# Mutating a nanobody against bacteriohemerythrin

The target is bacteriohemerythrin from Eubacteriales, possibly one domain of a larger protein. Every structure and binding effect described here is a computed prediction, not a measurement.

Target sequence: METGNELIDSEHRMLFDAINQLLDACATGSGRTQITQTAQFLADYVDQHFSDEEKLQRENEYPHYKSHHTFHIKYKEMIRNLSNEFKHSEVTVQKVGELNRLVSILISHIKSEDKRLANYLKGQDV

Starting nanobody (VHH): QVQLVESGGGLVQAGGSLRLSCAASGSTLGIVSAGWYRQAPGKQRELVAAITSDGTTGYADSVKGRFTLSRDNAKNTVYLQMNSLKPEDTAVYYCNVLIGGAYWGQGTQVTVSS

The predicted pose of the binder on its target:
């Protein structure tokens, strides 16, 4: 689902491309290097995307900004910690399972937020 | 293994043009998606242009109509054609490429003088 903001919609598509590539690597048993590099990208890109989304929310006085900011802080910490674990230790079934859980949470957050933000921005048209 | 080579930056007068290139080497895979980001001193890095797996392109409002993202799949290279440059376009530009993994370029300086 698209928000109507071209920058944010582009970032969502890039995130879904990265997520799909990561899930494919996990499913095919791809090497530690590919999984680790894509997880690191996901952590960095989530940080970038959240910052861009928060800027748009602030510029439009989005009423749910604080709750989204709180979620963003917690999520960034979780994904960064997991990405660091992939760097410094073996990839295990448990770590892959945790990654899949964080990916599912992210997908759900993005899809829910797209709808709410898009509806809010449409309500602000004059 | 995978290396990104960014080029095409430099100093240009306002109203001028530059073409940035980002070539991926060290992989037999094709580029799935790519983006160009920029970061001016003291500012957050921002997405400028992206092309995704379905071929859809997207641009930041500040550059729409002036910047064009393209790619050459045979060369595993993405380009950013920057026209009608303004001083506010001054930044370090980074390419980001998804190709069997995700990679960032080291950045190339673009400086637009008034």
């Amino acid at each position: 689902m698209e928000t109507g903001n071209e920058l944010i919609d582009s970032e969502h598509r890039m995130l879904f491309d990265a997520i799909n590539q990561l899930l494919d690597a996990c499913a095919t048993g791809s090497g530690r290097t590919q999984i680790t590099q894509t997880a690191q990208f996901l952590a960095d890109y989530v940080d970038q995307h959240f910052s861009d989304e928060e800027k748009l929310q602030r510029e439009n006085e989005y009423p749910h900004y604080k709750s989204h900011h709180t979620f963003h802080i917690k999520y960034k910490e979780m994904i960064r910690n997991l990405s660091n674990e992939f760097k410094h230790s073996e990839v295990t079934v448990q770590k892959v399972g945790e990654l899949n859980r964080l990916v599912s949470i992210l997908i759900s957050h993005i899809k829910s937020e797209d709808k709410r933000l898009a509806n809010y921005l449409k309500g602000q048209d004059v | 293994q995978v290396q990104l080579v960014e080029s095409g930056g430099g100093l240009v007068q306002a109203g001028g043009s530059l073409r940035l290139s980002c070539a991926a080497s060290g992989s037999t895979l094709g580029i799935v998606s790519a983006g160009w980001y920029r970061q001016a001193p003291g500012k957050q890095r921002e997405l400028v242009a992206a092309i995704t797996s379905d071929g859809t392109t997207g641009y930041a409002d500040s550059v729409k109509g002036r910047f064009t993202l393209s790619r050459d799949n045979a060369k595993n290279t993405v380009y950013l054609q920057m026209n009608s440059l303004k001083p506010e376009d001054t930044a370090v530009y980074y390419c980001n490429v998804l190709i069997g993994g995700a990679y960032w370029g080291q950045g190339t300086q673009v400086t637009v003088s008034s």

Numbering runs sequentially along each chain and follows no antibody scheme. Mutations are always in the nanobody.

The starting design lies across the target's helices. CDR1 and CDR2 meet the target's Glu6, Arg13, Met14 and Asp17, while CDR3 reaches its Asp17, Ala18, Gln21, Gln34, Gln37 and Phe41. The framework also takes part: nanobody Tyr37 hydrogen-bonds to target Tyr45, and nanobody Lys64 forms a salt bridge with target Glu6. Each design is made from and compared with the reference, the best design so far.

## 1. Thr56Asp

Thr56 in CDR2 packs against the target's Arg13. What Thr56Asp does is reduce predicted binding. No reliable pose emerges, so the new contacts are unknown. Aspartate could in principle pair with arginine, but that may not repay the loss of threonine's packing. The starting design remains the reference.

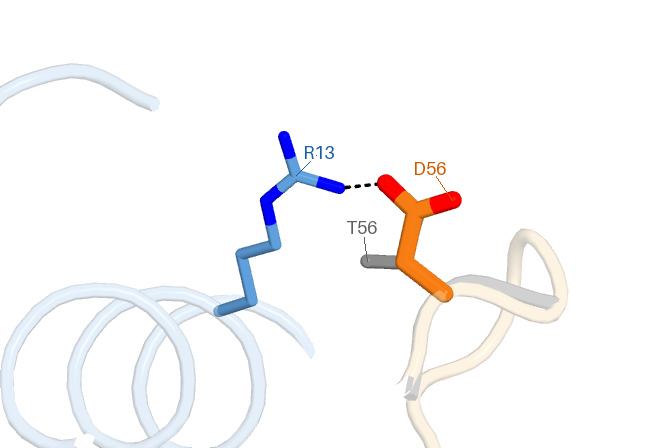
Thr56Asp beside target Arg13, with the old side chain in gray, the new one in orange and the target in blue. In every panel, a dashed line is a polar contact in that particular model; some don't hold up in repeat predictions, and the text doesn't count them.

## 2. Thr56Asp and Ile99Pro

The same mutation beside the target's Arg13 is joined by one at CDR3 Ile99, which grazes the target's Gln21. With both, the nanobody is predicted to bind far less strongly, and its placement is uncertain. The drop exceeds that of Thr56Asp alone, suggesting that proline adds a cost, perhaps by constraining the loop.

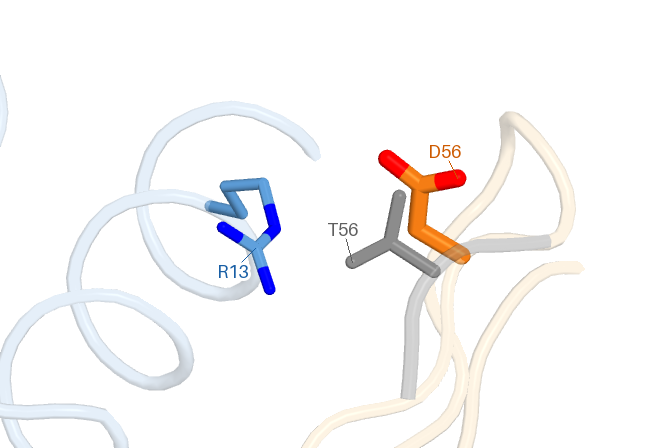
Thr56Asp with target Arg13.

## 3. Ser33Tyr

Ser33 in CDR1 sits against the target's Asp17. Placed in the reference, Ser33Tyr shifts predicted binding very unfavorably. The model finds no dependable pose. A plausible reading is that the ring needs more room than this spot offers.

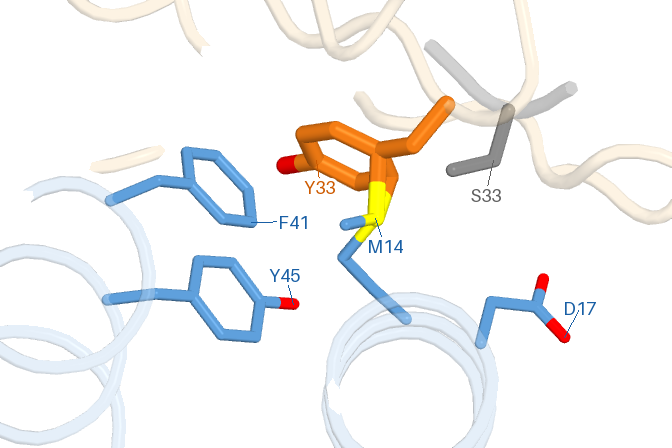
Ser33Tyr with target Met14, Asp17, Phe41 and Tyr45.

## 4. Asp54Gln and Ala102Ile

Asp54 in CDR2 lightly touches the target's Arg13, and Ala102 in CDR3 rests on its Phe41. Together, the mutations sharply reduce predicted binding and leave the pose unresolved. Removing a negative charge near arginine could hurt, as could crowding the phenylalanine, but the effects cannot be separated.

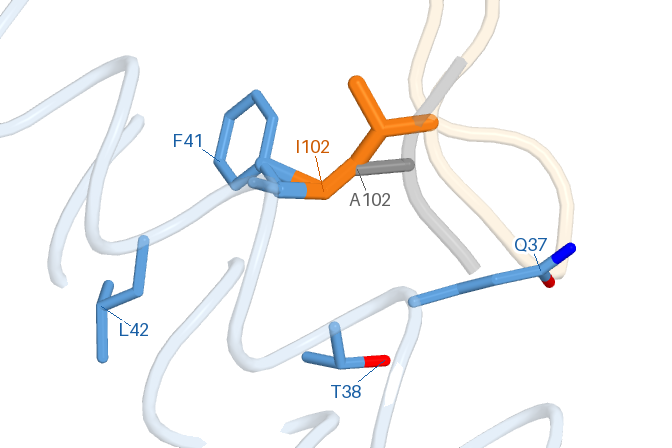
Ala102Ile with target Gln37, Thr38, Phe41 and Leu42.

## 5. Ser33Arg

Ser33, which packs on the target's Asp17, now becomes long and positively charged. With Ser33Arg, the nanobody is expected to bind much less strongly. No trustworthy pose appears, despite the complementary charges. Tyrosine and arginine share little except bulk, so size is the likely problem.

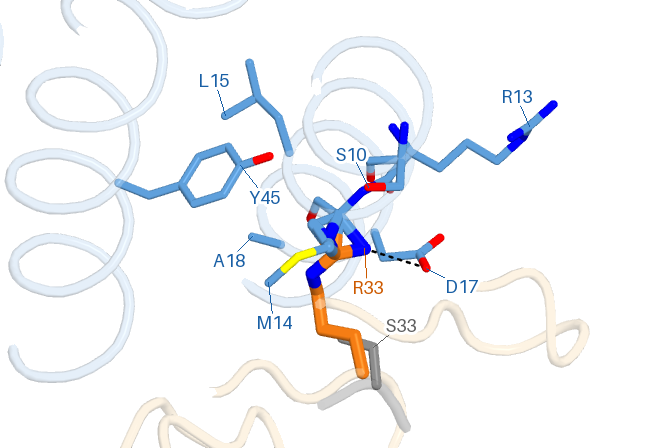
Ser33Arg with nearby target residues, including Arg13, Met14, Asp17 and Tyr45.

## 6. Ile99Val

Ile99 makes only glancing contact with the target's Gln21. Ile99Val leaves predicted binding about where it was. Valine brushes the same residue, and the hydrogen bond from nanobody Tyr37 to target Tyr45 drops out. The trimmed carbon seems to contribute little, and the reference stays.

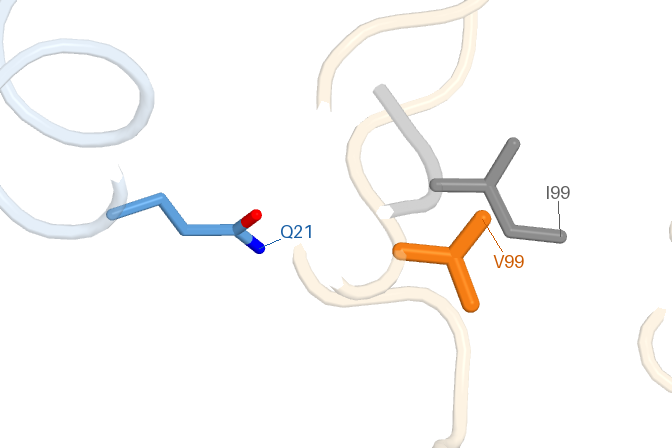
Ile99Val with target Gln21.

## 7. Asp54Glu

Asp54 lies just within reach of the target's Arg13. What Asp54Glu does is cut predicted binding severely. The complex cannot be placed with confidence, so no contacts explain this. Since the charge is unchanged, aspartate's shorter reach or its fit in the CDR2 turn may matter.

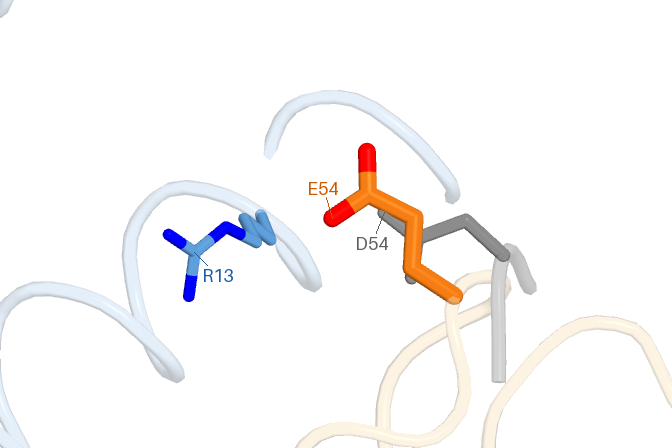
Asp54Glu with target Arg13.

## 8. Gly101Asn and Ala102Arg

In CDR3, Gly101 skims the target's Gln21 and Thr38, and Ala102 packs on its Phe41. With both mutated, the nanobody is predicted to bind less strongly, with no well-defined pose. Larger side chains may keep the loop from lying close to the helices, though neither mutation can be singled out.

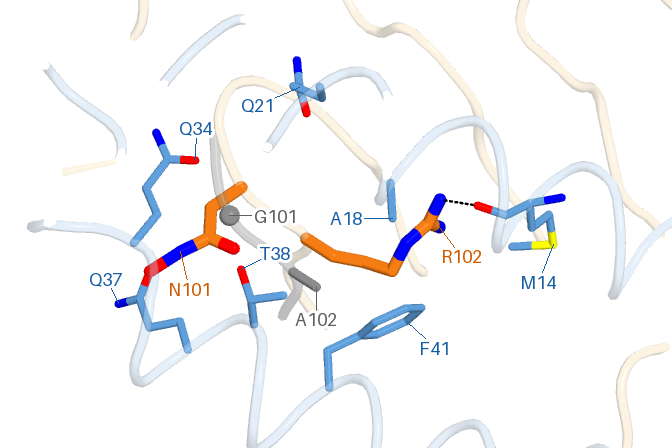
Gly101Asn and Ala102Arg with nearby target residues, including Gln21, Thr38 and Phe41.

## 9. Ser53Val

Ser53 in CDR2 hydrogen-bonds to the target's Asp17 through both backbone and side chain. In the reference, Ser53Val shifts predicted binding steeply downward, and the pose becomes uncertain. Valine has no hydroxyl, so it probably leaves the carboxylate short of a partner and facing a nonpolar group.

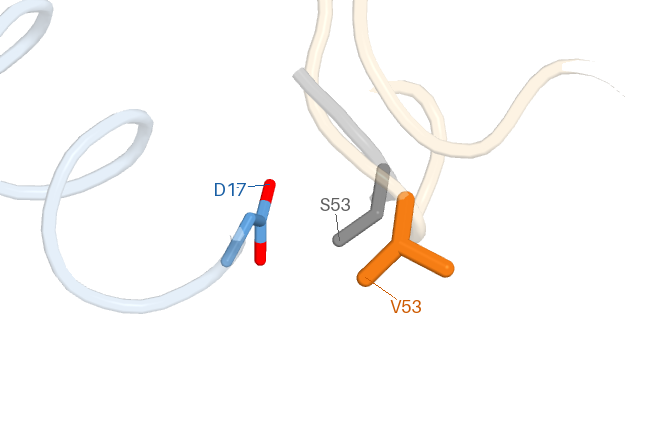
Ser53Val with target Asp17.

## 10. Asp54Glu and Gly101Pro

Asp54 is in faint contact with the target's Arg13, as Gly101 is with its Gln21 and Thr38. The pair greatly reduces predicted binding and yields no credible pose. Asp54Glu alone already causes a large drop, so this design says little about proline.

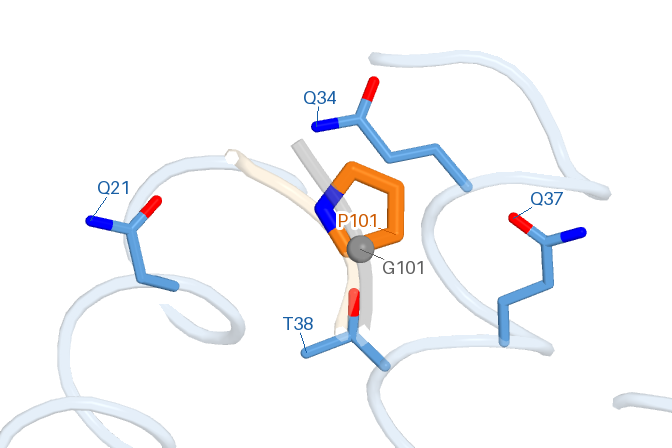
Gly101Pro with target Gln21, Gln34, Gln37 and Thr38.

## 11. Gly100Ser and Gly101Ser

The backbone of Gly100 hydrogen-bonds to the target's Gln34, while Gly101 grazes its Gln21 and Thr38. With serine at both positions, the nanobody is expected to bind far more weakly. Its placement is unreliable. One or both positions may need glycine's small size or backbone freedom.

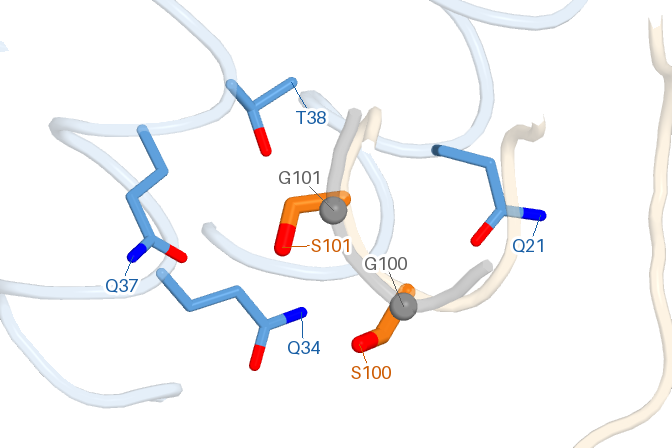
Gly100Ser and Gly101Ser with target Gln21, Gln34, Gln37 and Thr38.

## 12. Asn96Leu

Asn96, at the base of CDR3, packs on the target's Phe41. Placed in the reference, Asn96Leu shifts predicted binding favorably. Leucine contacts the target's Met14, Phe41 and Tyr45, a hydrophobic patch that probably suits it better than a polar amide.

Elsewhere, nanobody Ser33 gains a hydrogen bond to target Asp17, and target Met14 exchanges packing with nanobody Ala50 and Thr52 for packing with Leu98. This design becomes the reference.

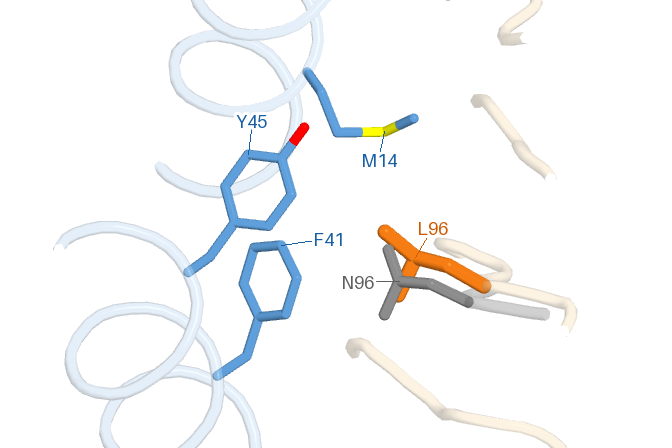
Asn96Leu with target Met14, Phe41 and Tyr45.

## 13. Gly58Thr

Gly58 in CDR2 only brushes the target's Glu6 and Ser10. What Gly58Thr does is boost predicted binding. Threonine packs on both and hydrogen-bonds to target Arg13, apparently filling a gap with a side chain suited to polar surroundings.

Nanobody Asp54 gains a salt bridge with that arginine, and Ser33 and Thr52 now pack on target Met14. Nanobody Val32 loses its packing on target Asp17, and Tyr59 its backbone hydrogen bond to target Glu6. The new reference carries Gly58Thr and Asn96Leu.

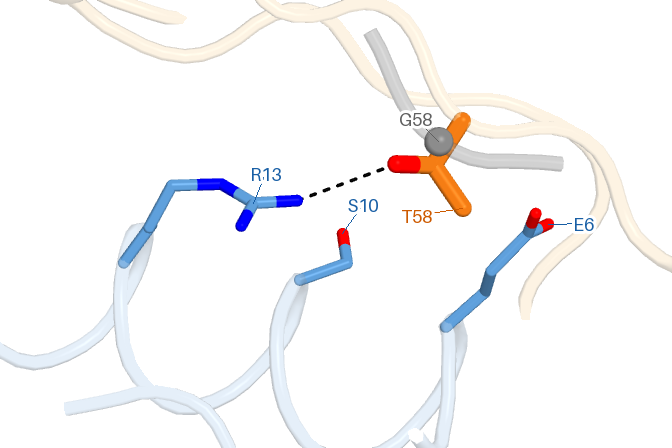
Gly58Thr with target Glu6, Ser10 and Arg13.

## 14. Val32Trp

Val32 in CDR1 has marginal contact with the target's Gln21. With Val32Trp, the nanobody is predicted to bind much less strongly. Tryptophan does pack on target Asp17 and Gln21, and nanobody Trp104 gains contact with target Tyr45. However, nanobody Ser33 leaves target Met14, and nanobody Arg45 loses a salt bridge to target Asp44 and a hydrogen bond to target Gln48. The bulky ring may disturb the fit across the interface.

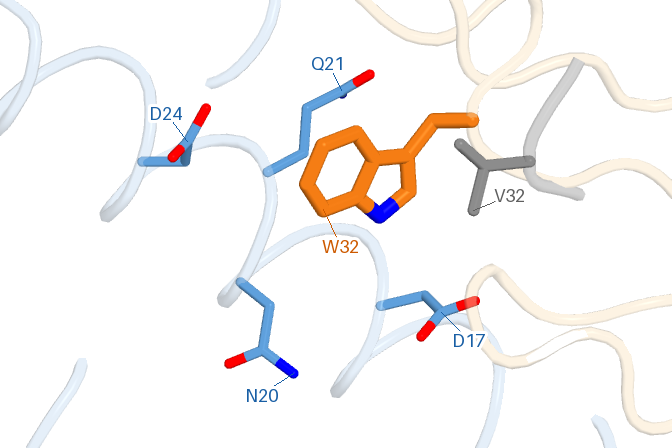
Val32Trp with target Asp17, Asn20, Gln21 and Asp24.

## 15. Leu98Met and Ile99Lys

In CDR3, Leu98 packs on the target's Met14, Asp17, Ala18 and Gln21, while Ile99 grazes that Gln21. Placed in the reference, the pair improves predicted binding. Methionine keeps leucine's contacts and also reaches target Phe41, whereas lysine stays peripheral.

Nanobody Tyr37 gains a hydrogen bond to target Glu11, Trp104 packs on target Tyr45, and Ser33 loses contact with target Met14. Methionine's flexible reach is a plausible explanation, but neither mutation is tested alone. Both join the reference.

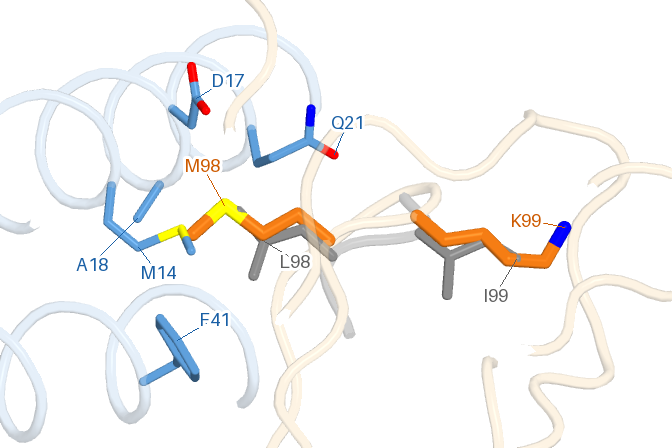
Leu98Met and Ile99Lys with target Met14, Asp17, Ala18, Gln21 and Phe41.

## 16. Ile51Leu

Ile51 in CDR2 scarcely touches the target's Met14. Ile51Leu leaves predicted binding essentially as it was. Leucine is equally remote, and the hydrogen bond from nanobody Thr58 to target Arg13, absent in the current reference, reappears. A side chain of the same size seems to serve equally well, and the reference keeps isoleucine.

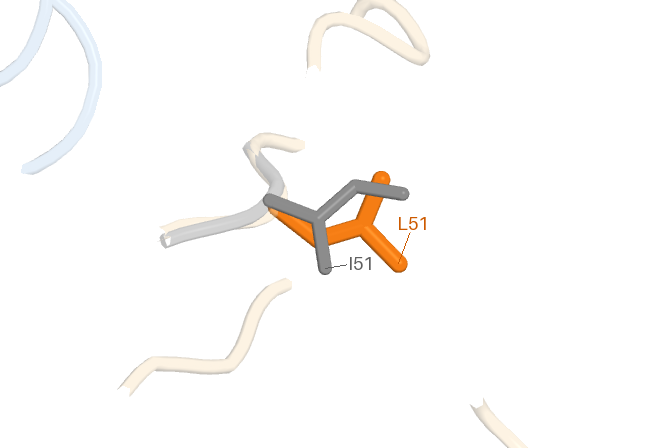
Ile51Leu, with no target residue close enough to draw.

## 17. Gly100Ser

In the reference, the Gly100 backbone hydrogen-bonds to the target's Gln21 and Gln34. With Gly100Ser, the nanobody is expected to bind about as strongly. Serine keeps only the bond to Gln34. This tolerance hints that Gly101Ser or the pairing drives the loss in design 11, although the reference has changed since then. Glycine stays.

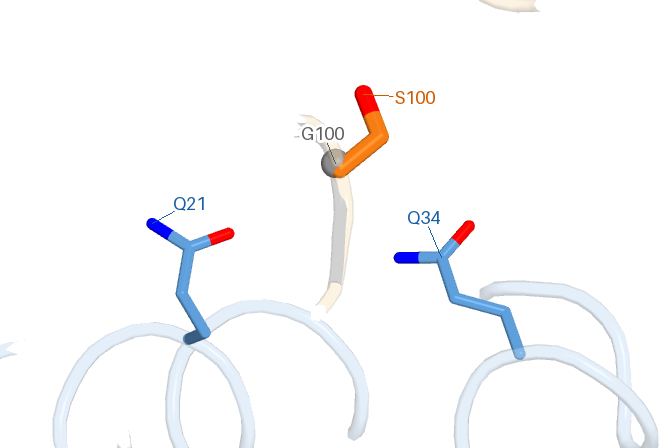
Gly100Ser with target Gln21 and Gln34.

## 18. Leu96Pro

Leu96 packs on the target's Met14 and Phe41. Placed in the reference, Leu96Pro leaves predicted binding roughly where it was. Proline contacts the same residues, and nanobody Thr58 again hydrogen-bonds to target Arg13. Nonpolar character appears to matter more here than exact shape. The reference keeps leucine.

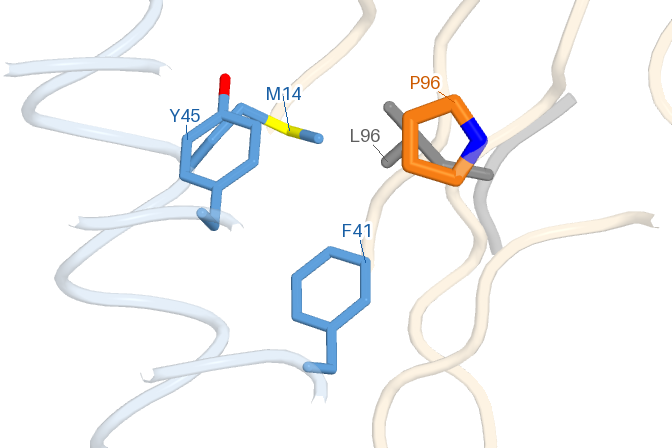
Leu96Pro with target Met14, Phe41 and Tyr45.

## 19. Ile51Phe

Ile51 lies at the very edge of contact with the target's Met14. What Ile51Phe does is reduce predicted binding drastically. Phenylalanine makes no consistent target contact, and the pose moves. Nanobody Met98 loses its packing on target Gln21, and Gly100 its backbone hydrogen bond to target Gln34. Nanobody Asp61 also moves away from the like-charged target Glu6, evidently without compensating. Since leucine is tolerated, the larger ring probably disturbs the nanobody's own packing.

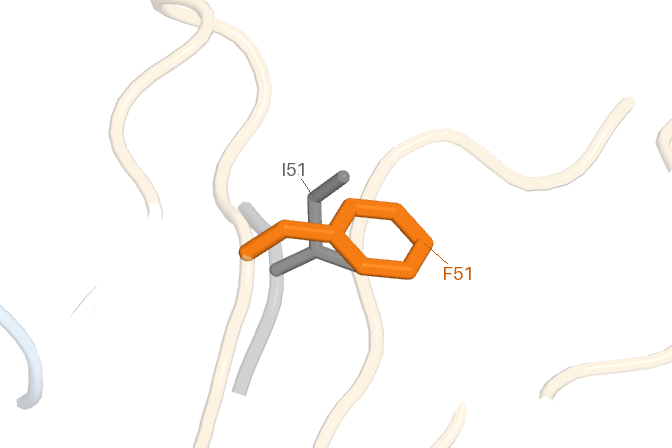
Ile51Phe, with no target residue near enough to show.

## The final design

The best overall is design 15, carrying Gly58Thr, Asn96Leu, Leu98Met and Ile99Lys. It is predicted to bind far better than the starting design, and its interface is modelled with confidence.

Final sequence: QVQLVESGGGLVQAGGSLRLSCAASGSTLGIVSAGWYRQAPGKQRELVAAITSDGTTTYADSVKGRFTLSRDNAKNTVYLQMNSLKPEDTAVYYCLVMKGGAYWGQGTQVTVSS

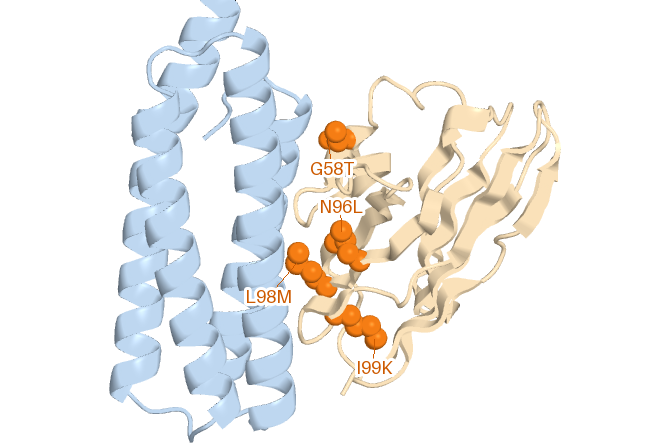
The whole final complex, with the target in pale blue, the nanobody in pale orange and the side chains that differ from the start as orange spheres.

## What this target wants from a binder

The predictions favor nonpolar side chains over the target's Met14 and Phe41. Leucine or proline serves at nanobody position 96, and methionine at 98 reaches both residues, though its benefit is seen only together with Lys99.

Around the target's Arg13 and Asp17, they favor compact polar residues. Nanobody Ser33 and Ser53 hydrogen-bond to the aspartate, Asp54 pairs with the arginine, and Thr56 packs against it. Nearby, Thr58 covers target Glu6 and Ser10.

The modelled interface also draws on the CDR3 backbone at positions 100 to 102, which hydrogen-bonds to target Gln21, Gln34 and Thr38. Keeping Gly101 and Ala102 is the cautious choice, although both are only mutated alongside other residues. In the framework, Tyr37, Arg45 and Trp104 engage the target's Asp44, Tyr45 and Gln48 region, and Lys64 pairs with target Glu6. None of these framework positions is tested by mutation.

The predictions disfavor bulk at nanobody positions 32, 33 and 51, valine at 53, glutamate at 54, aspartate at 56 and probably proline at 99. An opposite charge nearby is not enough reason for a mutation: on this surface, the predictions favor side chains that fit the available space and preserve the existing hydrogen bonds to target Asp17.